Q: The target is a bacterial DUF2922 domain-containing protein, or possibly one domain of it: MNPIEITYRYLVDWMNAKGEMVQNTIAATSMQDAMTEIQEIEGTPFSINGSGKPRFVNIRQIDQEIRED

The starting binder is an antibody Fv: VH: QVQLQQSGPRLVRPSQTLSLTCAISGDSINTNYEILSWIRQSPSRGLEWLGRTVLFSNPRNDYAVSVKSRITVNPDTSRNQFTLQLNSVTPEDTALYYCARRHFAIPGSKRIRKFYWGQGTLVTVSS VL: QSALTQPASVSGSPGQSITISCTGTSSDIGGYYFVNWYQQHPDKAPKVLLYEDSKRPSGVSSRFSGSKSGNTASLTISGLQAEDQADYHCSSRDYGESWVFGGGTKLTVL

Backbone model:
């Protein structure tokens, strides 16, 4: 029996380390999970001061997905 | 089942270019949600990350400082593969080369994070 | 750049728990960067055992767990089994925008 896993799609806007605005849609289990994946991609922490570079600008859930049968 | 199948030469002469291919079967490369990487392993240096291509809406390549002037990683989504090109090789580039694939997230998929490695290609650089 | 320090070897008996350490610096493990752990059997590619310090991919036994404190990450294997005999590697992202690996630990199951 496979566990039920709920995933969401998030539209995320962030400023990268070069100061460029970037946007992508990320499937994840939570906002924190989506943010963690983006931090892995950028390779530097976002959370230290919240106003530096890189930083998150906007994140919103755009839909919900439930596990495939 | 997704598999990464590597191909390329096993012997390369110094100063030549090392080219390796990693073909993906059982799934398609998603141009918005993939991290495709090359890693090598040698007795003297252990595991060594070489570089990656990150396929998302603003794609990027990241390369290790030690090889940055000589390396290119290229996706080829039409052939469902990606390549490593390492120029001007020396005997210090002798190693077992691996390709690796990480899904970071894709809409409509339950494969949030999956990790795949190729079988490895032993490349010897010598005269 | 800095290598992560792992013990060269560890050993244990079936059923025991063992821990493998991975020590770096404030520029990698201590600098908010995630640690991954890899298991590598002889003549095989590494496989990801843990990612993001302690998360297990699908198909990895709950006998494998990870933790991190300061500049040191730890992999713990409980209920040691013969098939756990392998090399174990850790990695971290480095502040210099590179990845660094430990030297590897050979686990022997006696």

Where do they meet?

A: Mainly along the target's acidic helix, including Asp33, Glu37, Glu40 and the hydrophobic Ile41. The heavy chain (HC) also reaches neighboring strands, while the light chain (LC) covers the Gly43 to Pro45 loop. Every structure and binding effect here is computed rather than measured. Binder residues carry HC or LC, unmarked residues are the target's, and numbering is sequential along each chain.

Q: With the start as the reference, what does LC Tyr33Trp/Arg93Leu do?

A: It is predicted to weaken binding. In the reference, LC Tyr33 lies against Gly43, Thr44 and Pro45, and LC Arg93 against Gly43. The variant cannot be placed reliably, so its contacts are unknown and neither mutation can be singled out.

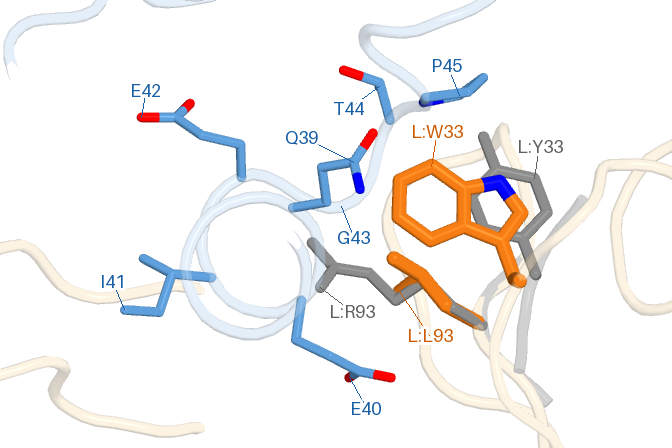
LC Tyr33Trp/Arg93Leu is overlaid on the reference pose beside Gln39 to Pro45, with old side chains gray, new ones orange and target residues blue. In every panel, a dashed line is a polar contact in that particular model; the discussion ignores those that don't recur across predictions.

Q: And HC Lys110Ile/Arg113Tyr?

A: Predicted binding is about the same. HC 110 gives up only marginal contacts, but HC 113 loses salt bridges to Asp33 and Glu37. The pose shifts, and new backbone hydrogen bonds between the LC and Gly43 and Thr44 may compensate.

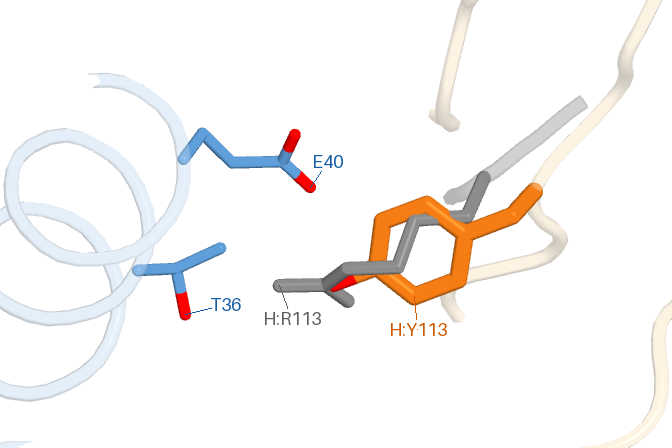
HC Arg113Tyr appears with Thr36 and Glu40.

Q: What about HC Ile112Leu?

A: It comes out level in the prediction. The side chain moves from Thr7 to Thr29 as the binder shifts, apparently exchanging one modest contact for another.

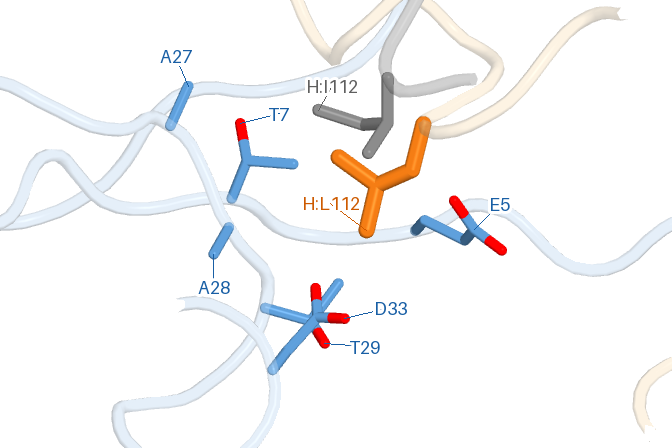
HC Ile112Leu is shown near Thr7 and Thr29.

Q: How does HC Ala105Leu fare?

A: The prediction hardly moves. Leucine rests on Ala27 just as alanine does, so the extra bulk finds no new partner. Elsewhere, HC Arg102 loses its salt bridge to Glu40.

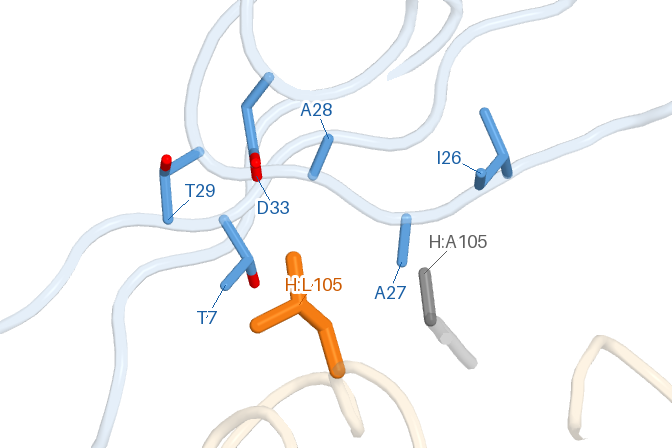
HC Ala105Leu is drawn with Ala27 and its neighbors.

Q: What happens with HC Phe56Ile/Lys110Trp?

A: Modelled binding stays similar. Isoleucine at HC 56 keeps Asn24 but loses the ring's contacts with Trp14 and Ile41, while HC Trp110 settles against Glu5 in a shifted pose. The loss and gain may offset each other.

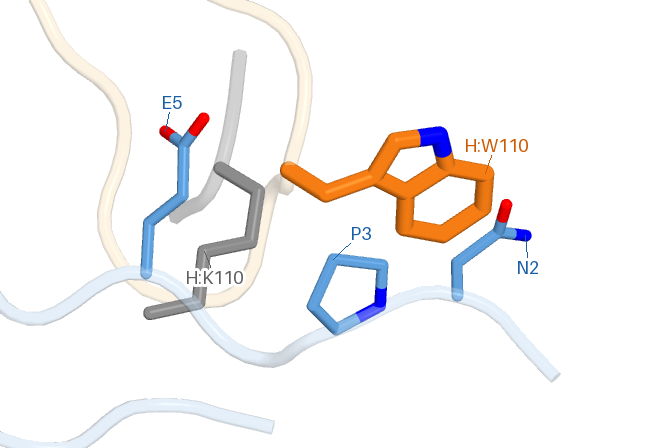
HC Lys110Trp appears with Asn2, Pro3 and Glu5.

Q: And LC Glu52Tyr?

A: It ties with the reference in the prediction. Tyrosine removes a negative charge near Glu37, hydrogen bonds to it, and lies along Thr36, Glu37 and Glu40. That looks favorable, but the pose moves: HC Lys114 gains a salt bridge to Glu37, while HC Arg113 loses its bridge there and HC Arg102 its bridge to Glu40, perhaps cancelling the benefit.

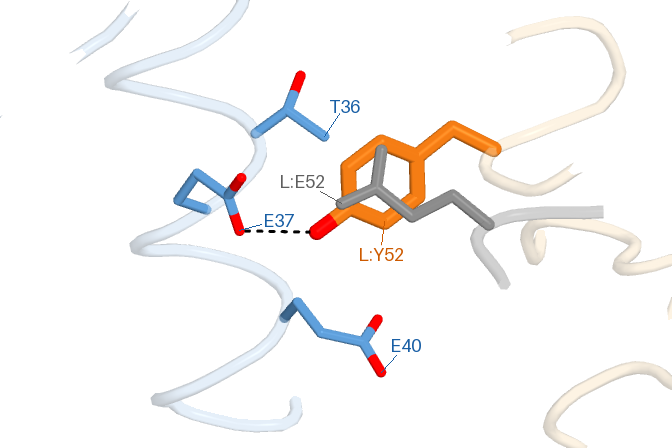
LC Glu52Tyr is shown beside Thr36, Glu37 and Glu40.

Q: What does HC Arg113Gly do?

A: It leaves predicted binding essentially unchanged, despite removing the salt bridges to Asp33 and Glu37. The binder resettles, with HC Tyr33 on Ala27, HC Pro107 on Asp33 and HC Ser109 hydrogen bonded to Glu5. This arginine seems dispensable here.

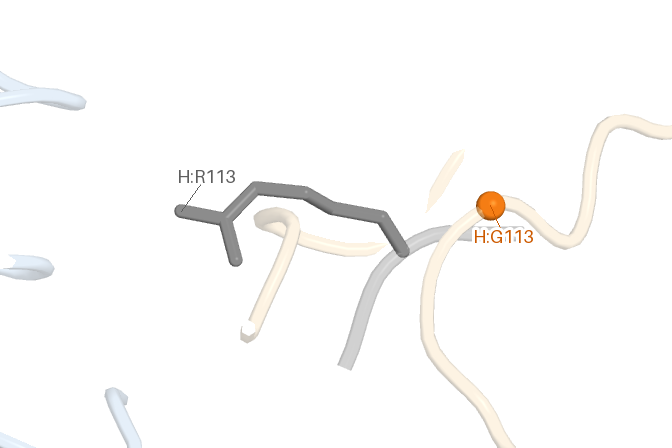
HC Arg113Gly has no target residue close enough to draw.

Q: How about LC Tyr33Asn/Phe34Asn?

A: The pair makes little predicted difference. Aromatic packing on the loop and helix gives way to hydrogen bonds in a shifted pose, from LC Asn33 to the Thr44 backbone and LC Asn34 to Glu40. Polar contacts can apparently stand in for these rings.

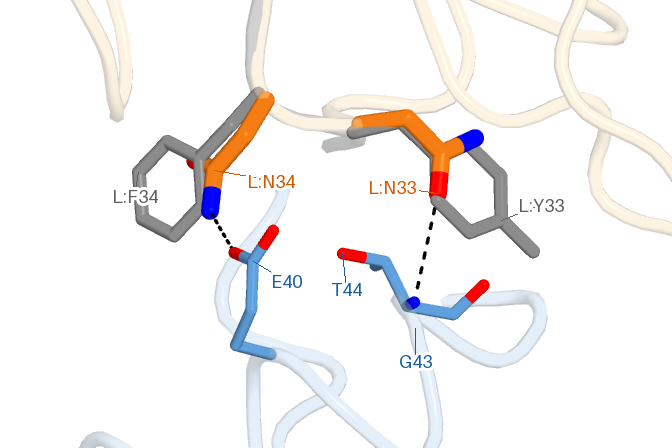
LC Tyr33Asn/Phe34Asn appears with Glu40, Gly43 and Thr44.

Q: And HC Lys110Asp/LC Arg93Asn?

A: This trial comes out behind in the prediction. Beforehand, HC Lys110 grazes Glu5 and Arg67, and LC Arg93 meets Gly43; afterward, there is no dependable pose. Both trials replacing LC Arg93 lose ground, which suggests it matters near this acidic surface, though neither isolates it.

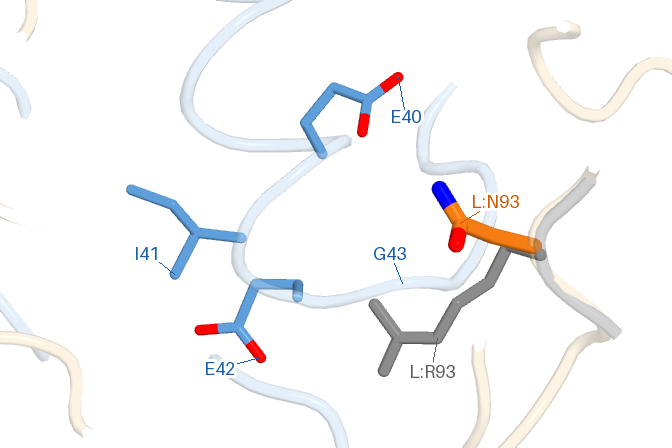
LC Arg93Asn is overlaid on the reference pose beside Glu40 to Gly43.

Q: What comes of HC Phe104His/Lys110Arg?

A: Binding is predicted to hold steady. HC His104 loses phenylalanine's contact with Ile41 but stays against Glu37 and adds a hydrogen bond to it, plausibly an even trade. HC Arg110 remains peripheral, like the lysine.

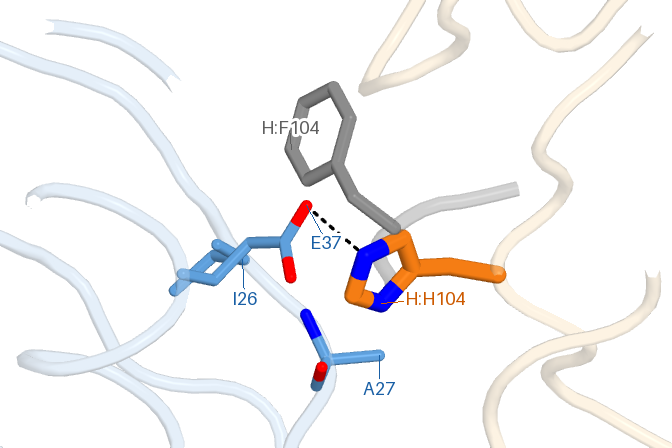
HC Phe104His is drawn with Ile26, Ala27 and Glu37.

Q: And LC Gly31Pro?

A: No real change is predicted. A faint contact with Pro45 disappears, but as the pose adjusts, LC Tyr95 meets Pro45 and the HC Ser57 backbone hydrogen bonds to Asn24. The start remains the reference.

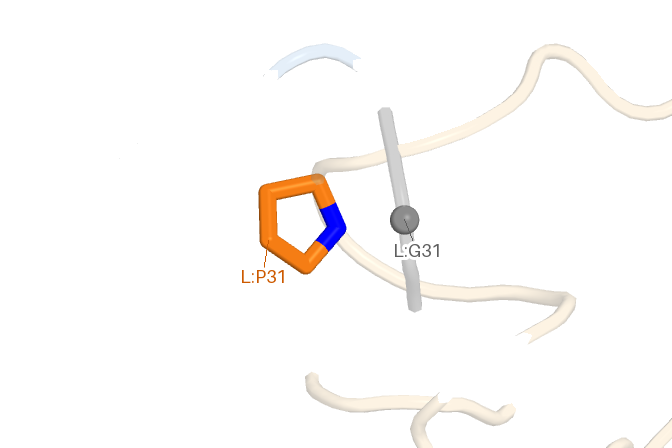
LC Gly31Pro is shown with no target residue in drawing range.

Q: What does HC Ala105Pro do?

A: It is predicted to strengthen binding, and the variant becomes the reference. Proline gives up alanine's contact with Ala27 and only brushes Thr7, while HC Tyr33 takes up Ala27 and the HC Ser57 backbone bonds to Asn24. Since leucine here is neutral, the benefit may come from proline constraining the CDR-H3 backbone.

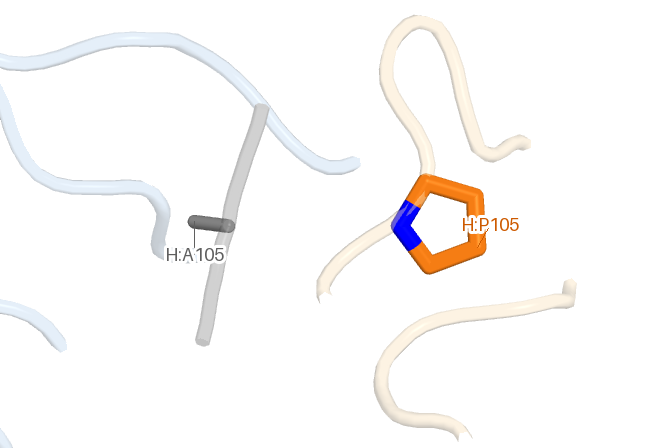
HC Ala105Pro appears without any target residue near enough to draw.

Q: On that reference, how does HC Tyr33Phe/LC Trp99Leu fare?

A: It comes out about even in the prediction. Without its hydroxyl, HC 33 loses a hydrogen bond to Glu37; it also leaves Ile26 and Ala27 but still lies against Glu37 and Ile41. LC 99 loses a glancing contact with Glu40. New contacts in the shifted pose, including an HC Arg113 salt bridge to Glu40, may make up the difference.

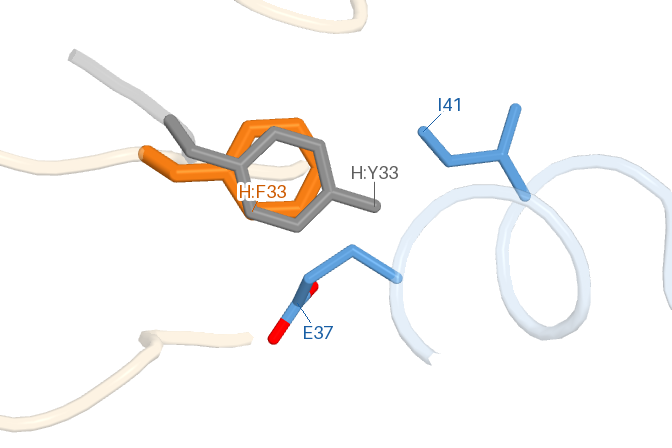
HC Tyr33Phe is shown with Glu37 and Ile41.

Q: And HC Ser109Gly/LC Tyr32Gly?

A: This variant is predicted to bind far more tightly and becomes the reference. The old side chains only skim the target, HC Ser109 at Glu5 and Ile6 and LC Tyr32 at Gln39, and the glycines touch little themselves. The pose shifts, bringing HC Arg52 and HC Val54 onto Ile41 and HC Ile106 onto Thr29, although hydrogen bonds to Asn24 and Thr7 are lost. Glycine's small size and flexibility may let the loops seat better, but the two contributions cannot be separated.

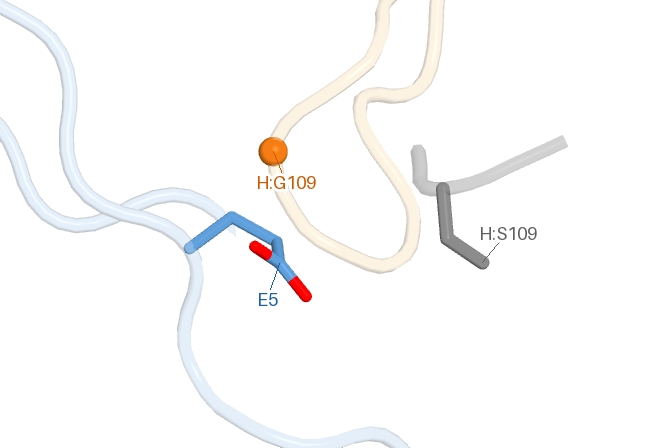
HC Ser109Gly is drawn with Glu5.

Q: What about HC Ile106Pro?

A: The prediction is weaker binding. Isoleucine rests on Thr29, whereas proline finds no lasting contact, and Glu37 loses its packing with HC Arg111 and its salt bridge with HC Arg113. Proline here probably removes a useful side chain and disturbs the loop.

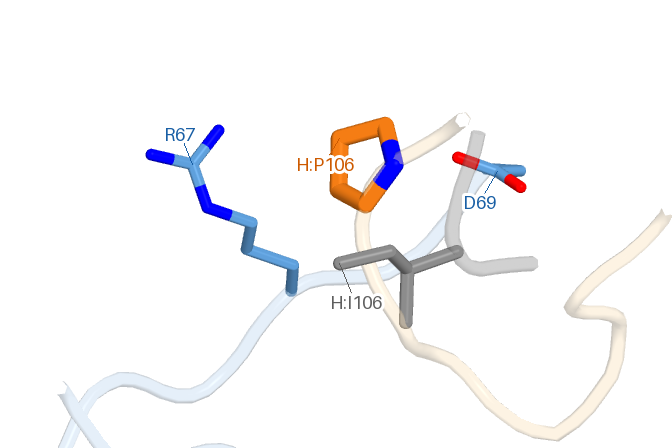
HC Ile106Pro appears with Arg67 and Asp69.

Q: How does HC Asn32Lys/LC Phe34Gln do?

A: It comes out far behind in the prediction. HC 32 goes from grazing Arg9 to contacting Ala27 and forming a salt bridge with Glu65. LC Gln34 keeps the packing and backbone hydrogen bond at Gly43 but loses the ring's contacts with Gln39, Thr44 and Pro45. That loss is a plausible cause, yet LC Asn34 is tolerated in an earlier pairing and pose, so the lysine may also be responsible.

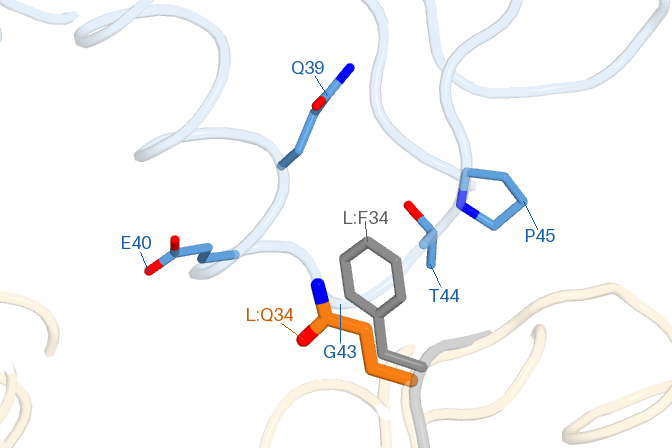
LC Phe34Gln is shown with Gln39, Gly43, Thr44 and Pro45.

Q: And HC Phe56Leu?

A: It comes out ahead in the prediction and is kept. Leucine retains the contacts with Asn24 and Ile41 and adds Ile26. Its shape probably suits this hydrophobic patch better than a flat ring does; isoleucine, branched nearer the backbone, reaches only Asn24 in its earlier paired trial.

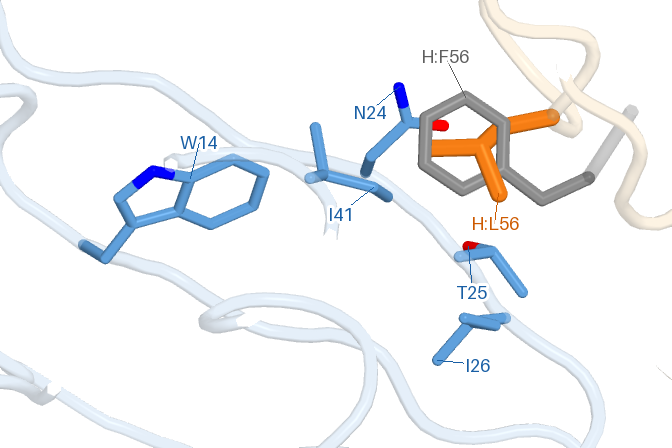
HC Phe56Leu is drawn with Trp14, Asn24, Ile26 and Ile41.

Q: Which design ranks highest overall?

A: The one carrying HC Phe56Leu/Ala105Pro/Ser109Gly and LC Tyr32Gly, predicted to bind far more tightly than the start: VH: QVQLQQSGPRLVRPSQTLSLTCAISGDSINTNYEILSWIRQSPSRGLEWLGRTVLLSNPRNDYAVSVKSRITVNPDTSRNQFTLQLNSVTPEDTALYYCARRHFPIPGGKRIRKFYWGQGTLVTVSS VL: QSALTQPASVSGSPGQSITISCTGTSSDIGGGYFVNWYQQHPDKAPKVLLYEDSKRPSGVSSRFSGSKSGNTASLTISGLQAEDQADYHCSSRDYGESWVFGGGTKLTVL

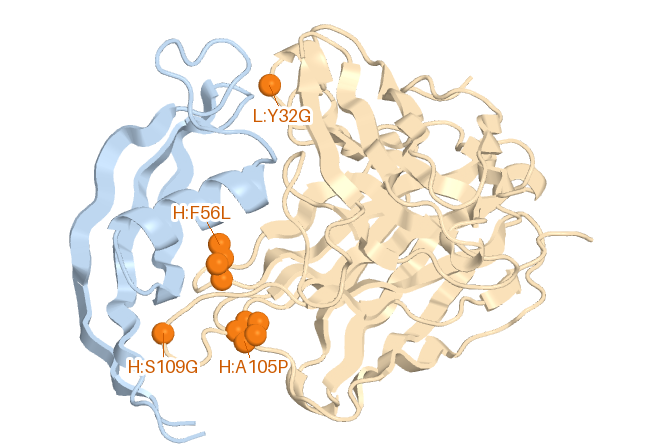
The whole complex has the target in pale blue and the binder in pale orange, with side chains that differ from the start as orange spheres.

Q: What does this target want from a binder?

A: The predictions favor hydrophobic cover for Ile26 and Ile41, supplied by HC Tyr33 and HC Leu56, with HC Val54 also on Ile41 and HC Ile106 on Thr29. The acidic helix pairs with positive side chains at HC Arg102, HC Arg111 and HC Arg113, though the last is replaceable in the starting design. Around the Gly43 loop, LC Tyr33 and LC Phe34 provide aromatic packing, and LC Arg93 hydrogen bonds to the Glu42 backbone.

They also favor residues that seem to work through loop shape: proline at HC 105, and glycines together at HC 109 and LC 32. They disfavor proline at HC 106, the HC Asn32Lys/LC Phe34Gln pair, and both pairs that replace LC Arg93. A new contact alone often brings no predicted gain, so each mutation is best judged across the whole interface.